Interviewer: What is the target?

Designer: A PqqD family protein from the PVC group of bacteria, possibly just one domain of it.

Interviewer: Its sequence is: MRGRYFVTEKDPRYRRAASAVKRSVAGEVFLVPVTNGVADVMSLYVLNPTAEVIWDLLEEPRSLNEICEHIRQVTGEAGAHVREDCCNFLNQLEELGLVERA

The starting binder, a nanobody, is: QVQLVESGGGLVQAGGSLRLSCAASGYGFRILAMGWFRQAPGKEREGVAAMNWIDGSTLYADSVKGRFTISRDKGKNTVYLQMDSLKPEDTATYYCAANTVDPRHHYKIHWGQGTQVTVSS

Modelled complex:
Amino acid sequence: MRGRYFVTEKDPRYRRAASAVKRSVAGEVFLVPVTNGVADVMSLYVLNPTAEVIWDLLEEPRSLNEICEHIRQVTGEAGAHVREDCCNFLNQLEELGLVERA
Amino acid sequence: QVQLVESGGGLVQAGGSLRLSCAASGYGFRILAMGWFRQAPGKEREGVAAMNWIDGSTLYADSVKGRFTISRDKGKNTVYLQMDSLKPEDTATYYCAANTVDPRHHYKIHWGQGTQVTVSS
Repeated sequence: MRGRYFVTEKDPRYRRAASAVKRSVAGEVFLVPVTNGVADVMSLYVLNPTAEVIWDLLEEPRSLNEICEHIRQVTGEAGAHVREDCCNFLNQLEELGLVERA
Repeated sequence: QVQLVESGGGLVQAGGSLRLSCAASGYGFRILAMGWFRQAPGKEREGVAAMNWIDGSTLYADSVKGRFTISRDKGKNTVYLQMDSLKPEDTATYYCAANTVDPRHHYKIHWGQGTQVTVSS
């Protein structure tokens, strides 16, 4: 099957959707939204080191390919999972309202 | 698999009190936050109160401050909502929610089935 009608966008762009601060409690790093809403408390996200790098990259809007390339560069990871892992992380943040398509 | 079990809803006269409970059960997850939301007919679901499970901090909707108190039993993965000075405007289905993460770093918000709170005049 060929044609544009069945091909999804391959390189979506992302940006931070809400202001959040990184906090550390007992050696753990997590994101806390800077808002007044109760729903925003439910948007906590614990950052592992790779997730922290991705969040920092999104200080400016980035495409998925840009994010994946940077992750490969800084981690040395050459495996095929890098794109899938980045997608999963970004999708989770999008569901939590921390990231949105640009 | 995470399951949220709510209890404590019911019918109460204005000025009365209710205490809601919600226990999170299952294995292979860590709670990051738990909270209470409510939805009245024809309205959007709104946040009522939530607790950050990591540092214990709380947040309340302005409409319930001073009347509602969120608390927890951390060892039982249970969150409570003490609702005092209830008003007819508090009538809604109340939902427990939990933000969890598993060892593979999958984040999910889980929702309970809801418990009805009805405040009569």

Where do they meet?

Designer: Around a largely hydrophobic stretch of the target, from helical V38, V41 and M42 into a loop carrying L44, Y45 and V46. Strand residues E28 and F30 and helical Q92 and L96 also contribute. Numbering is sequential along each chain, not an antibody scheme. Every structure and outcome here is computed, not measured in a lab.

Interviewer: With that binder as the reference, do L32W, M34V and N99Y favour binding or disfavour it?

Designer: They strongly disfavour it, the prediction says, and no reliable pose emerges. In the reference, CDR1's L32 rests on target L44 and V46, M34 grazes target M42, and CDR3's N99 hydrogen-bonds to the target backbone at M42 and L44. The new rings may not fit, though no swap can be blamed alone.

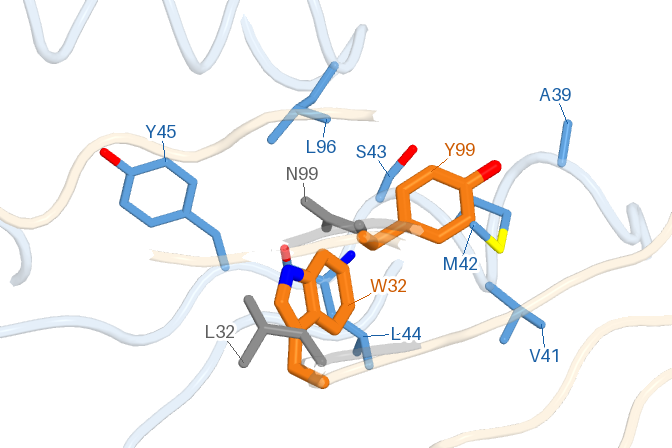
Binder swaps N99Y and L32W overlaid on the reference pose near target M42 and L44, with old side chains gray, new ones orange and target residues blue. These views use one predicted model apiece and draw its polar contacts as dashes; some don't hold up in repeat predictions, and the text doesn't count them.

Interviewer: Judge the N52R, L59I, N99T variant: does binding drop?

Designer: No, predicted binding holds steady, so the reference stays. In CDR2, R52 keeps target L44 and adds target V32, V41 and a hydrogen bond to P33's backbone, while I59 gives up target N36. T99 bonds to target M42 but no longer L44, and binder L32 loses target V46. Gains and losses may cancel.

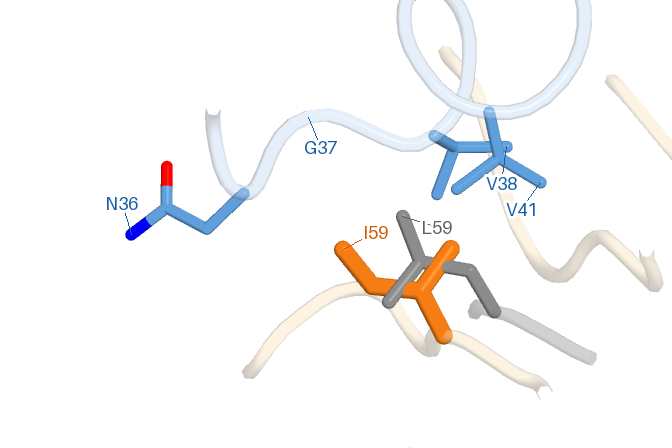
Binder L59I beside target N36, G37, V38 and V41.

Interviewer: What's the verdict on L32V, A50P and Y107G?

Designer: Unfavourable, with much weaker predicted binding and no dependable pose. Valine shortens the side chain facing target L44 and V46, and proline constrains the CDR2 backbone by target V41. Glycine deletes the CDR3 ring lying against target Y45, V46 and Q92. Any of these could matter.

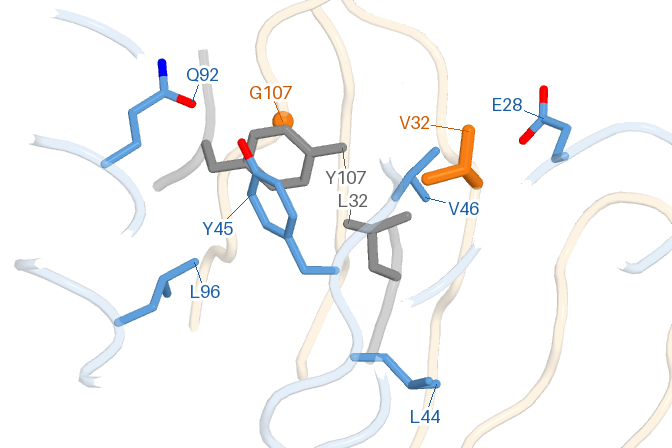
Binder Y107G and L32V near target L44, Y45, V46 and Q92.

Interviewer: Predict the outcome of H105D, H106N and Y107H on complex formation.

Designer: It's predicted to be strongly favoured, and this becomes the reference. H105 only skimmed the target, whereas D105 hydrogen-bonds to target N48. N106, like the histidine it replaces, just brushes target Q92. H107 preserves tyrosine's packing on target Y45 and V46 and its bond to V46's backbone, while its own backbone now bonds to Q92. Better polar pairing plausibly helps, but the credit is shared.

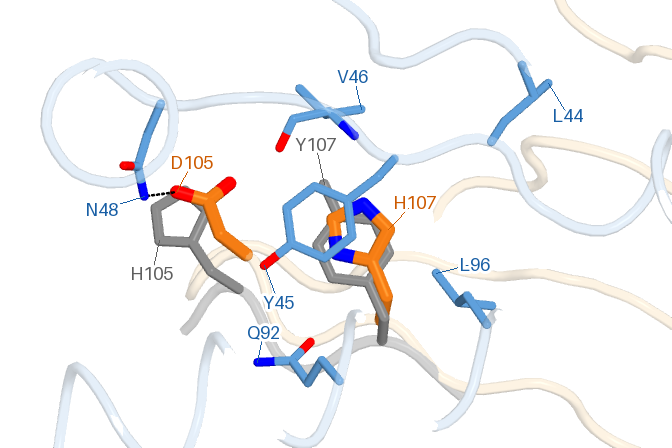
Binder Y107H and H105D with target Y45, V46, N48 and Q92.

Interviewer: Does the I54V, N99Y, H107F variant retain less affinity than the reference?

Designer: Yes, far less is predicted, and its placement is uncertain. Valine trims the CDR2 contact with target V25 and F30. Tyrosine again replaces binder N99's compact amide, and phenylalanine lacks H107's hydrogen-bonding ring nitrogens. Either could disturb the bonds to the target backbone.

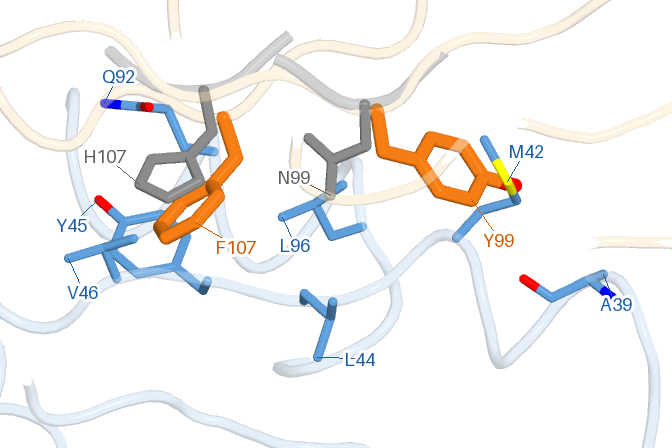
Binder N99Y and H107F overlaid on the reference pose near target M42, L44, Y45 and V46.

Interviewer: Do G35Y, A50Y and N106W favour binding or disfavour it?

Designer: They're predicted to disfavour it heavily, leaving no credible pose. Binder G35 lies at the edge of target M42, A50 against target V41, and N106 near target Q92. All become large aromatics, so I suspect crowding.

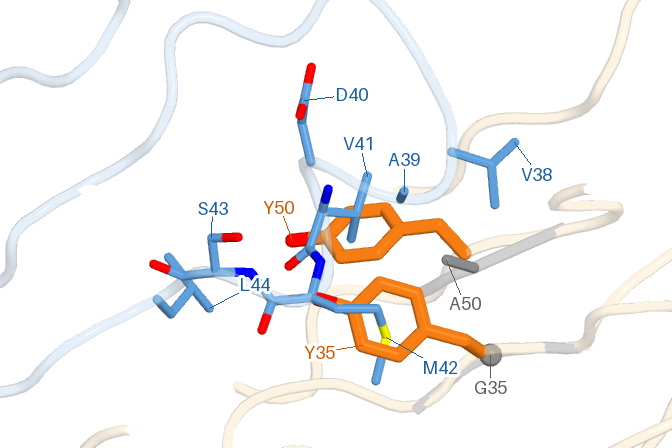
Binder A50Y and G35Y overlaid on the reference pose around target V41 and M42.

Interviewer: Judge the R30P variant: does binding drop?

Designer: Yes, predicted binding drops steeply, with no settled pose. Binder R30 forms a salt bridge with target E28. Proline removes the charge and restricts CDR1's backbone, so this swap is costly by itself, though either effect could explain it.

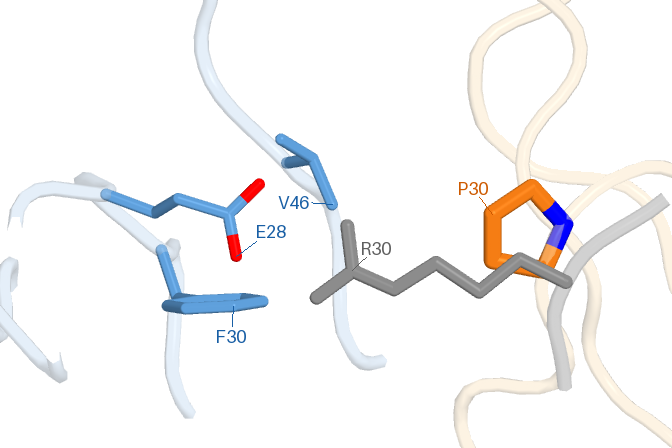
Binder R30P overlaid on the reference pose near target E28, F30 and V46.

Interviewer: What's the verdict on A33M, A98I and H107T?

Designer: Very unfavourable in the prediction, which finds no convincing pose. Binder A33 touches target M42 and A98 borders it, so larger side chains may lack room. Threonine also removes the binder ring that covered target Y45 and V46.

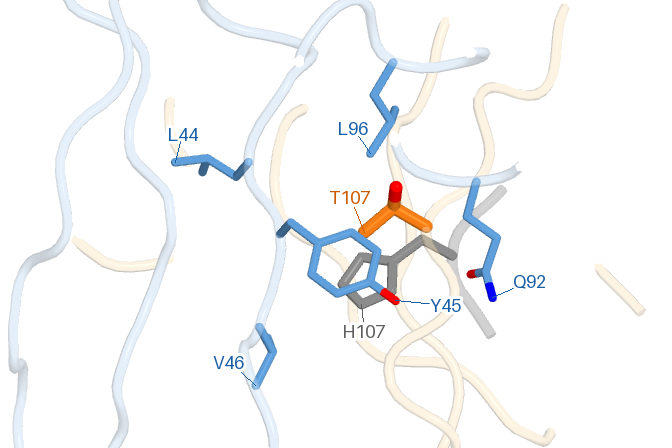
Binder H107T overlaid on the reference pose by target Y45, V46 and Q92.

Interviewer: Predict the outcome of N106Q on complex formation.

Designer: It's predicted to be essentially unaffected, so N106 stays. Asparagine hardly reaches target Q92, while the longer glutamine hydrogen-bonds to target N88. A bond at the rim may gain little over bonding to water.

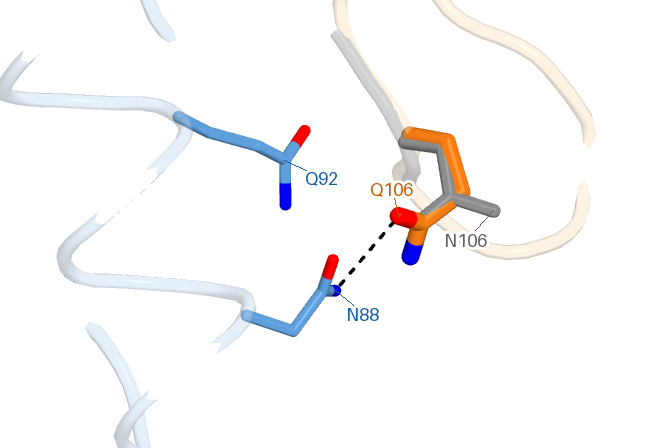
Binder N106Q beside target N88 and Q92.

Interviewer: Does the L32Y, A33M, A50W variant retain less affinity than the reference?

Designer: Yes, much less is expected, and no pose is trustworthy. The original residues fit against target V41, M42, L44 and V46. Enlarging them together probably overfills that space, even though the surface is hydrophobic.

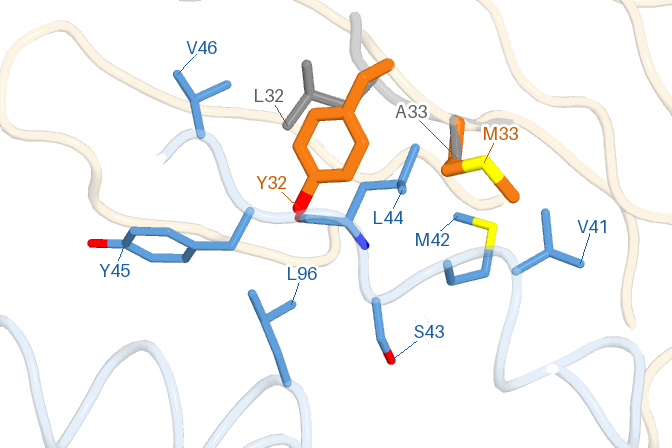
Binder L32Y and A33M overlaid on the reference pose near target V41, M42, L44 and V46.

Interviewer: Do L32R, L59Q and I109W favour binding or disfavour it?

Designer: They sharply disfavour predicted binding, and the pose is unresolved. Arginine brings charge to target L44 and V46, and glutamine brings polarity to target V38 and V41. Tryptophan adds bulk where CDR3's I109 meets target L96. Each is a plausible mismatch.

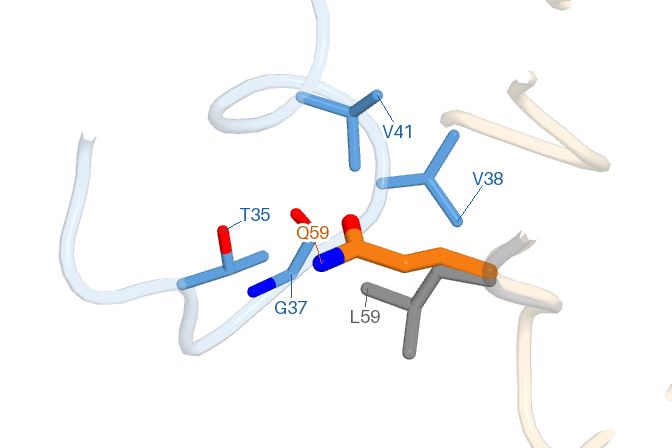
Binder L59Q overlaid on the reference pose beside target G37, V38 and V41.

Interviewer: Judge the S57Y variant: does binding drop?

Designer: No, predicted binding climbs, making this the reference. Neither serine nor tyrosine at this CDR2 position touches the target consistently. Binder A33 even loses target M42, and L59 loses target G37. The contacts don't explain the gain.

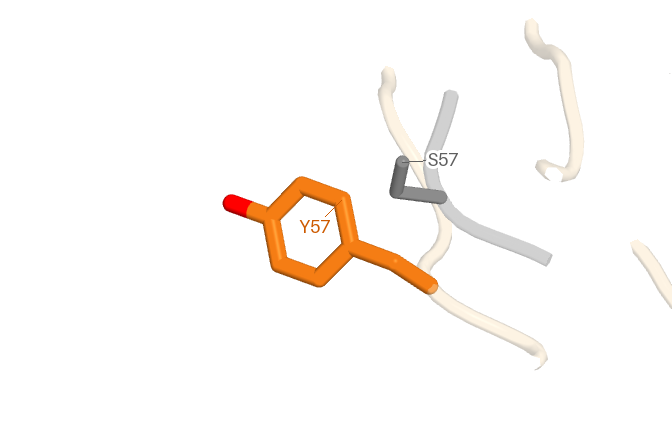
Binder S57Y, with no target residue close enough to draw.

Interviewer: What's the verdict on V101A, R104K and D105I?

Designer: Unfavourable, with far weaker predicted binding. CDR3 positions 101 and 104 make no lasting contact before or after. I105 leans on target V46 but lacks D105's hydrogen bonds to target N48 and, through the backbone, Q92. Binder N106 picks up a bond to Q92, and nearby packing shifts. Losing the aspartate is my suspect, though it isn't isolated.

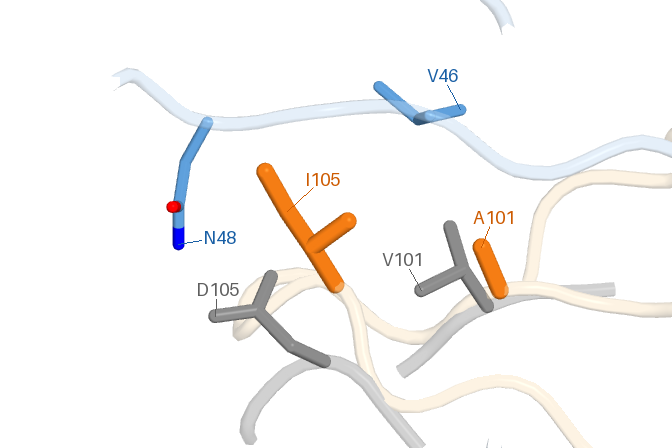
Binder D105I and V101A, with target V46 and N48.

Interviewer: Predict the outcome of I54V, D105E and N106V on complex formation.

Designer: It's predicted to be disfavoured. Binder 54 keeps target F30 but trades L44 for V25, and V106 still only grazes target Q92. E105 retains the bond to target N48 but loses the backbone bond to Q92, perhaps because it's longer. A salt bridge gained between binder D55 and target R23 doesn't rescue the variant.

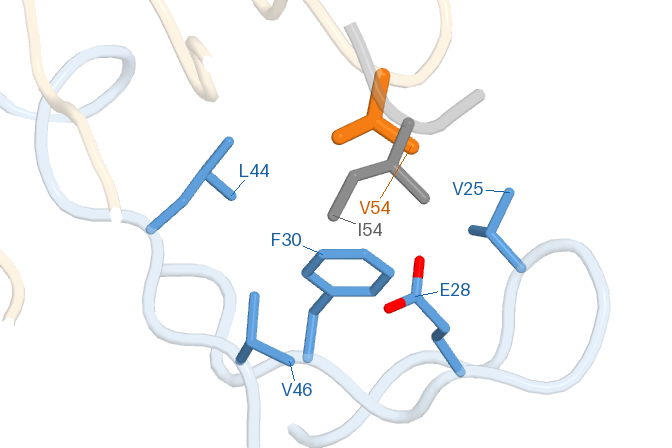
Binder I54V near target V25, F30 and L44.

Interviewer: Does the N99F variant retain less affinity than the reference?

Designer: Yes, far less by prediction, with no clear pose. Binder N99 here nestles against target M42 and hydrogen-bonds to L44's backbone. Phenylalanine is bulkier and its side chain can't make that bond. This lone swap suggests tyrosine at 99 also hurt the earlier variants.

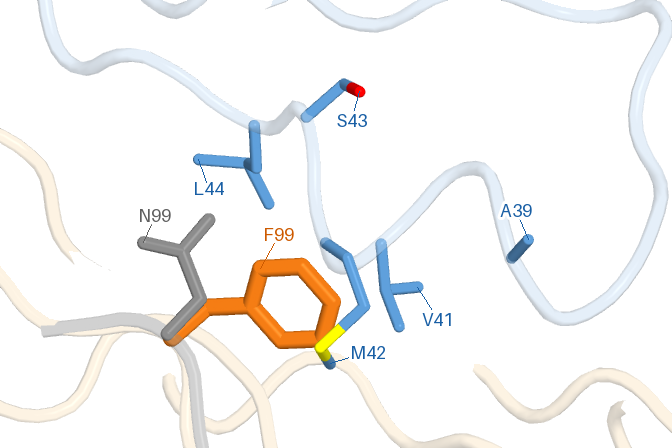
Binder N99F overlaid on the reference pose by target M42 and L44.

Interviewer: Does I109L favour binding or disfavour it?

Designer: Neither, the prediction suggests, so I109 remains. Both similarly sized hydrophobes touch target M42 in these poses. Binder A33 and A50 gain contact with M42, and Y57 with target V41, without evident benefit.

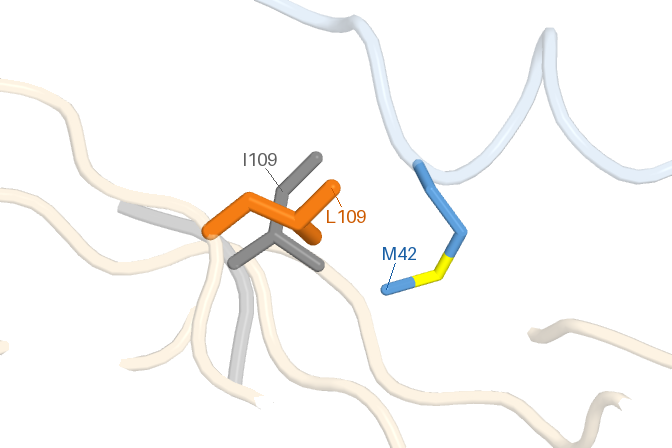
Binder I109L against target M42.

Interviewer: Judge the F29I, T58I, K108T variant: does binding drop?

Designer: No, it's predicted to rise, and this becomes the reference. These positions, one in each CDR, have no stable target contact before or after. Binder Y57 gains target V41, A50 gains M42, and A33 shifts from V41 to M42. Similar contacts appeared with I109L without helping, so the cause is unclear.

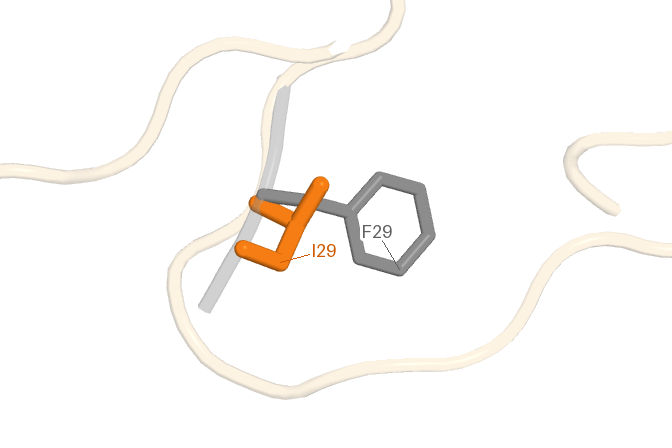
Binder F29I, with no target residue near enough to show.

Interviewer: What's the verdict on L59I, A98L and N99G?

Designer: Unfavourable, with predicted binding greatly weakened. I59 keeps leucine's contacts with target G37, V38 and V41, and L98 still only skirts target M42. G99 loses the hydrogen bonds to the target backbone at M42 and L44, the likeliest cause, though not a proven one. Binder I109 also loses target L96, while I54 gains target V25.

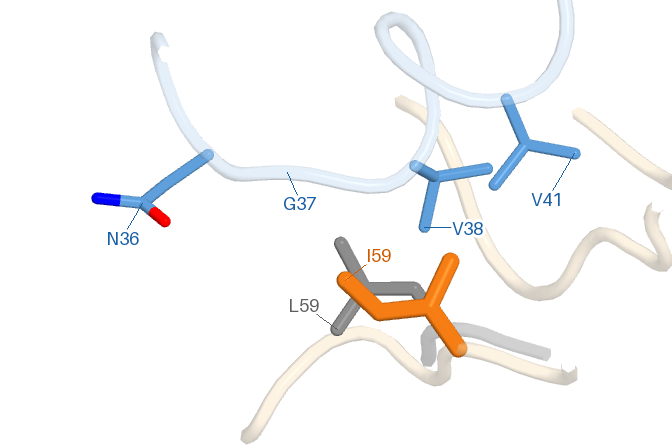
Binder L59I alongside target G37, V38 and V41.

Interviewer: Which design is best overall?

Designer: The one carrying F29I, S57Y, T58I, H105D, H106N, Y107H and K108T. It has a confidently modelled interface and far better predicted binding than the start.

Its sequence is: QVQLVESGGGLVQAGGSLRLSCAASGYGIRILAMGWFRQAPGKEREGVAAMNWIDGYILYADSVKGRFTISRDKGKNTVYLQMDSLKPEDTATYYCAANTVDPRDNHTIHWGQGTQVTVSS

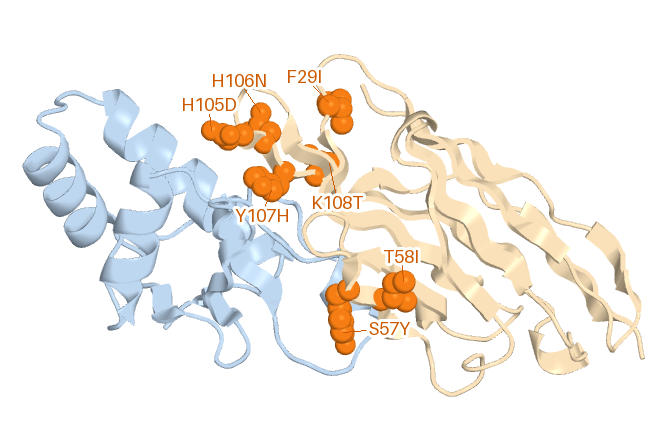
The final complex, with the target pale blue, the binder pale orange and side chains changed from the start as orange spheres.

Interviewer: What does this target want from a binder?

Designer: The predictions favour close hydrophobic packing with well-placed polar partners. That means small binder residues at 33 and 50 against target V41 and M42, with framework F37 by target A39 and M42. Medium aliphatic side chains suit 32, 54, 59 and 109, facing target L44 and V46, F30, V38 and V41, and L96 respectively.

They also favour a compact hydrogen-bonding residue at binder 99 for the target backbone, R30 opposite target E28, D105 for target N48, and a polar ring at 107 against target Y45 and V46. Tyrosine at binder 57 helps for unclear reasons.

Avoid an aromatic at binder 99 and proline at 30. On less direct evidence, avoid bulk at 32, 33 and 50, and stripping the side chain from 99 or the ring from 107. Extra contacts alone don't guarantee better predicted binding.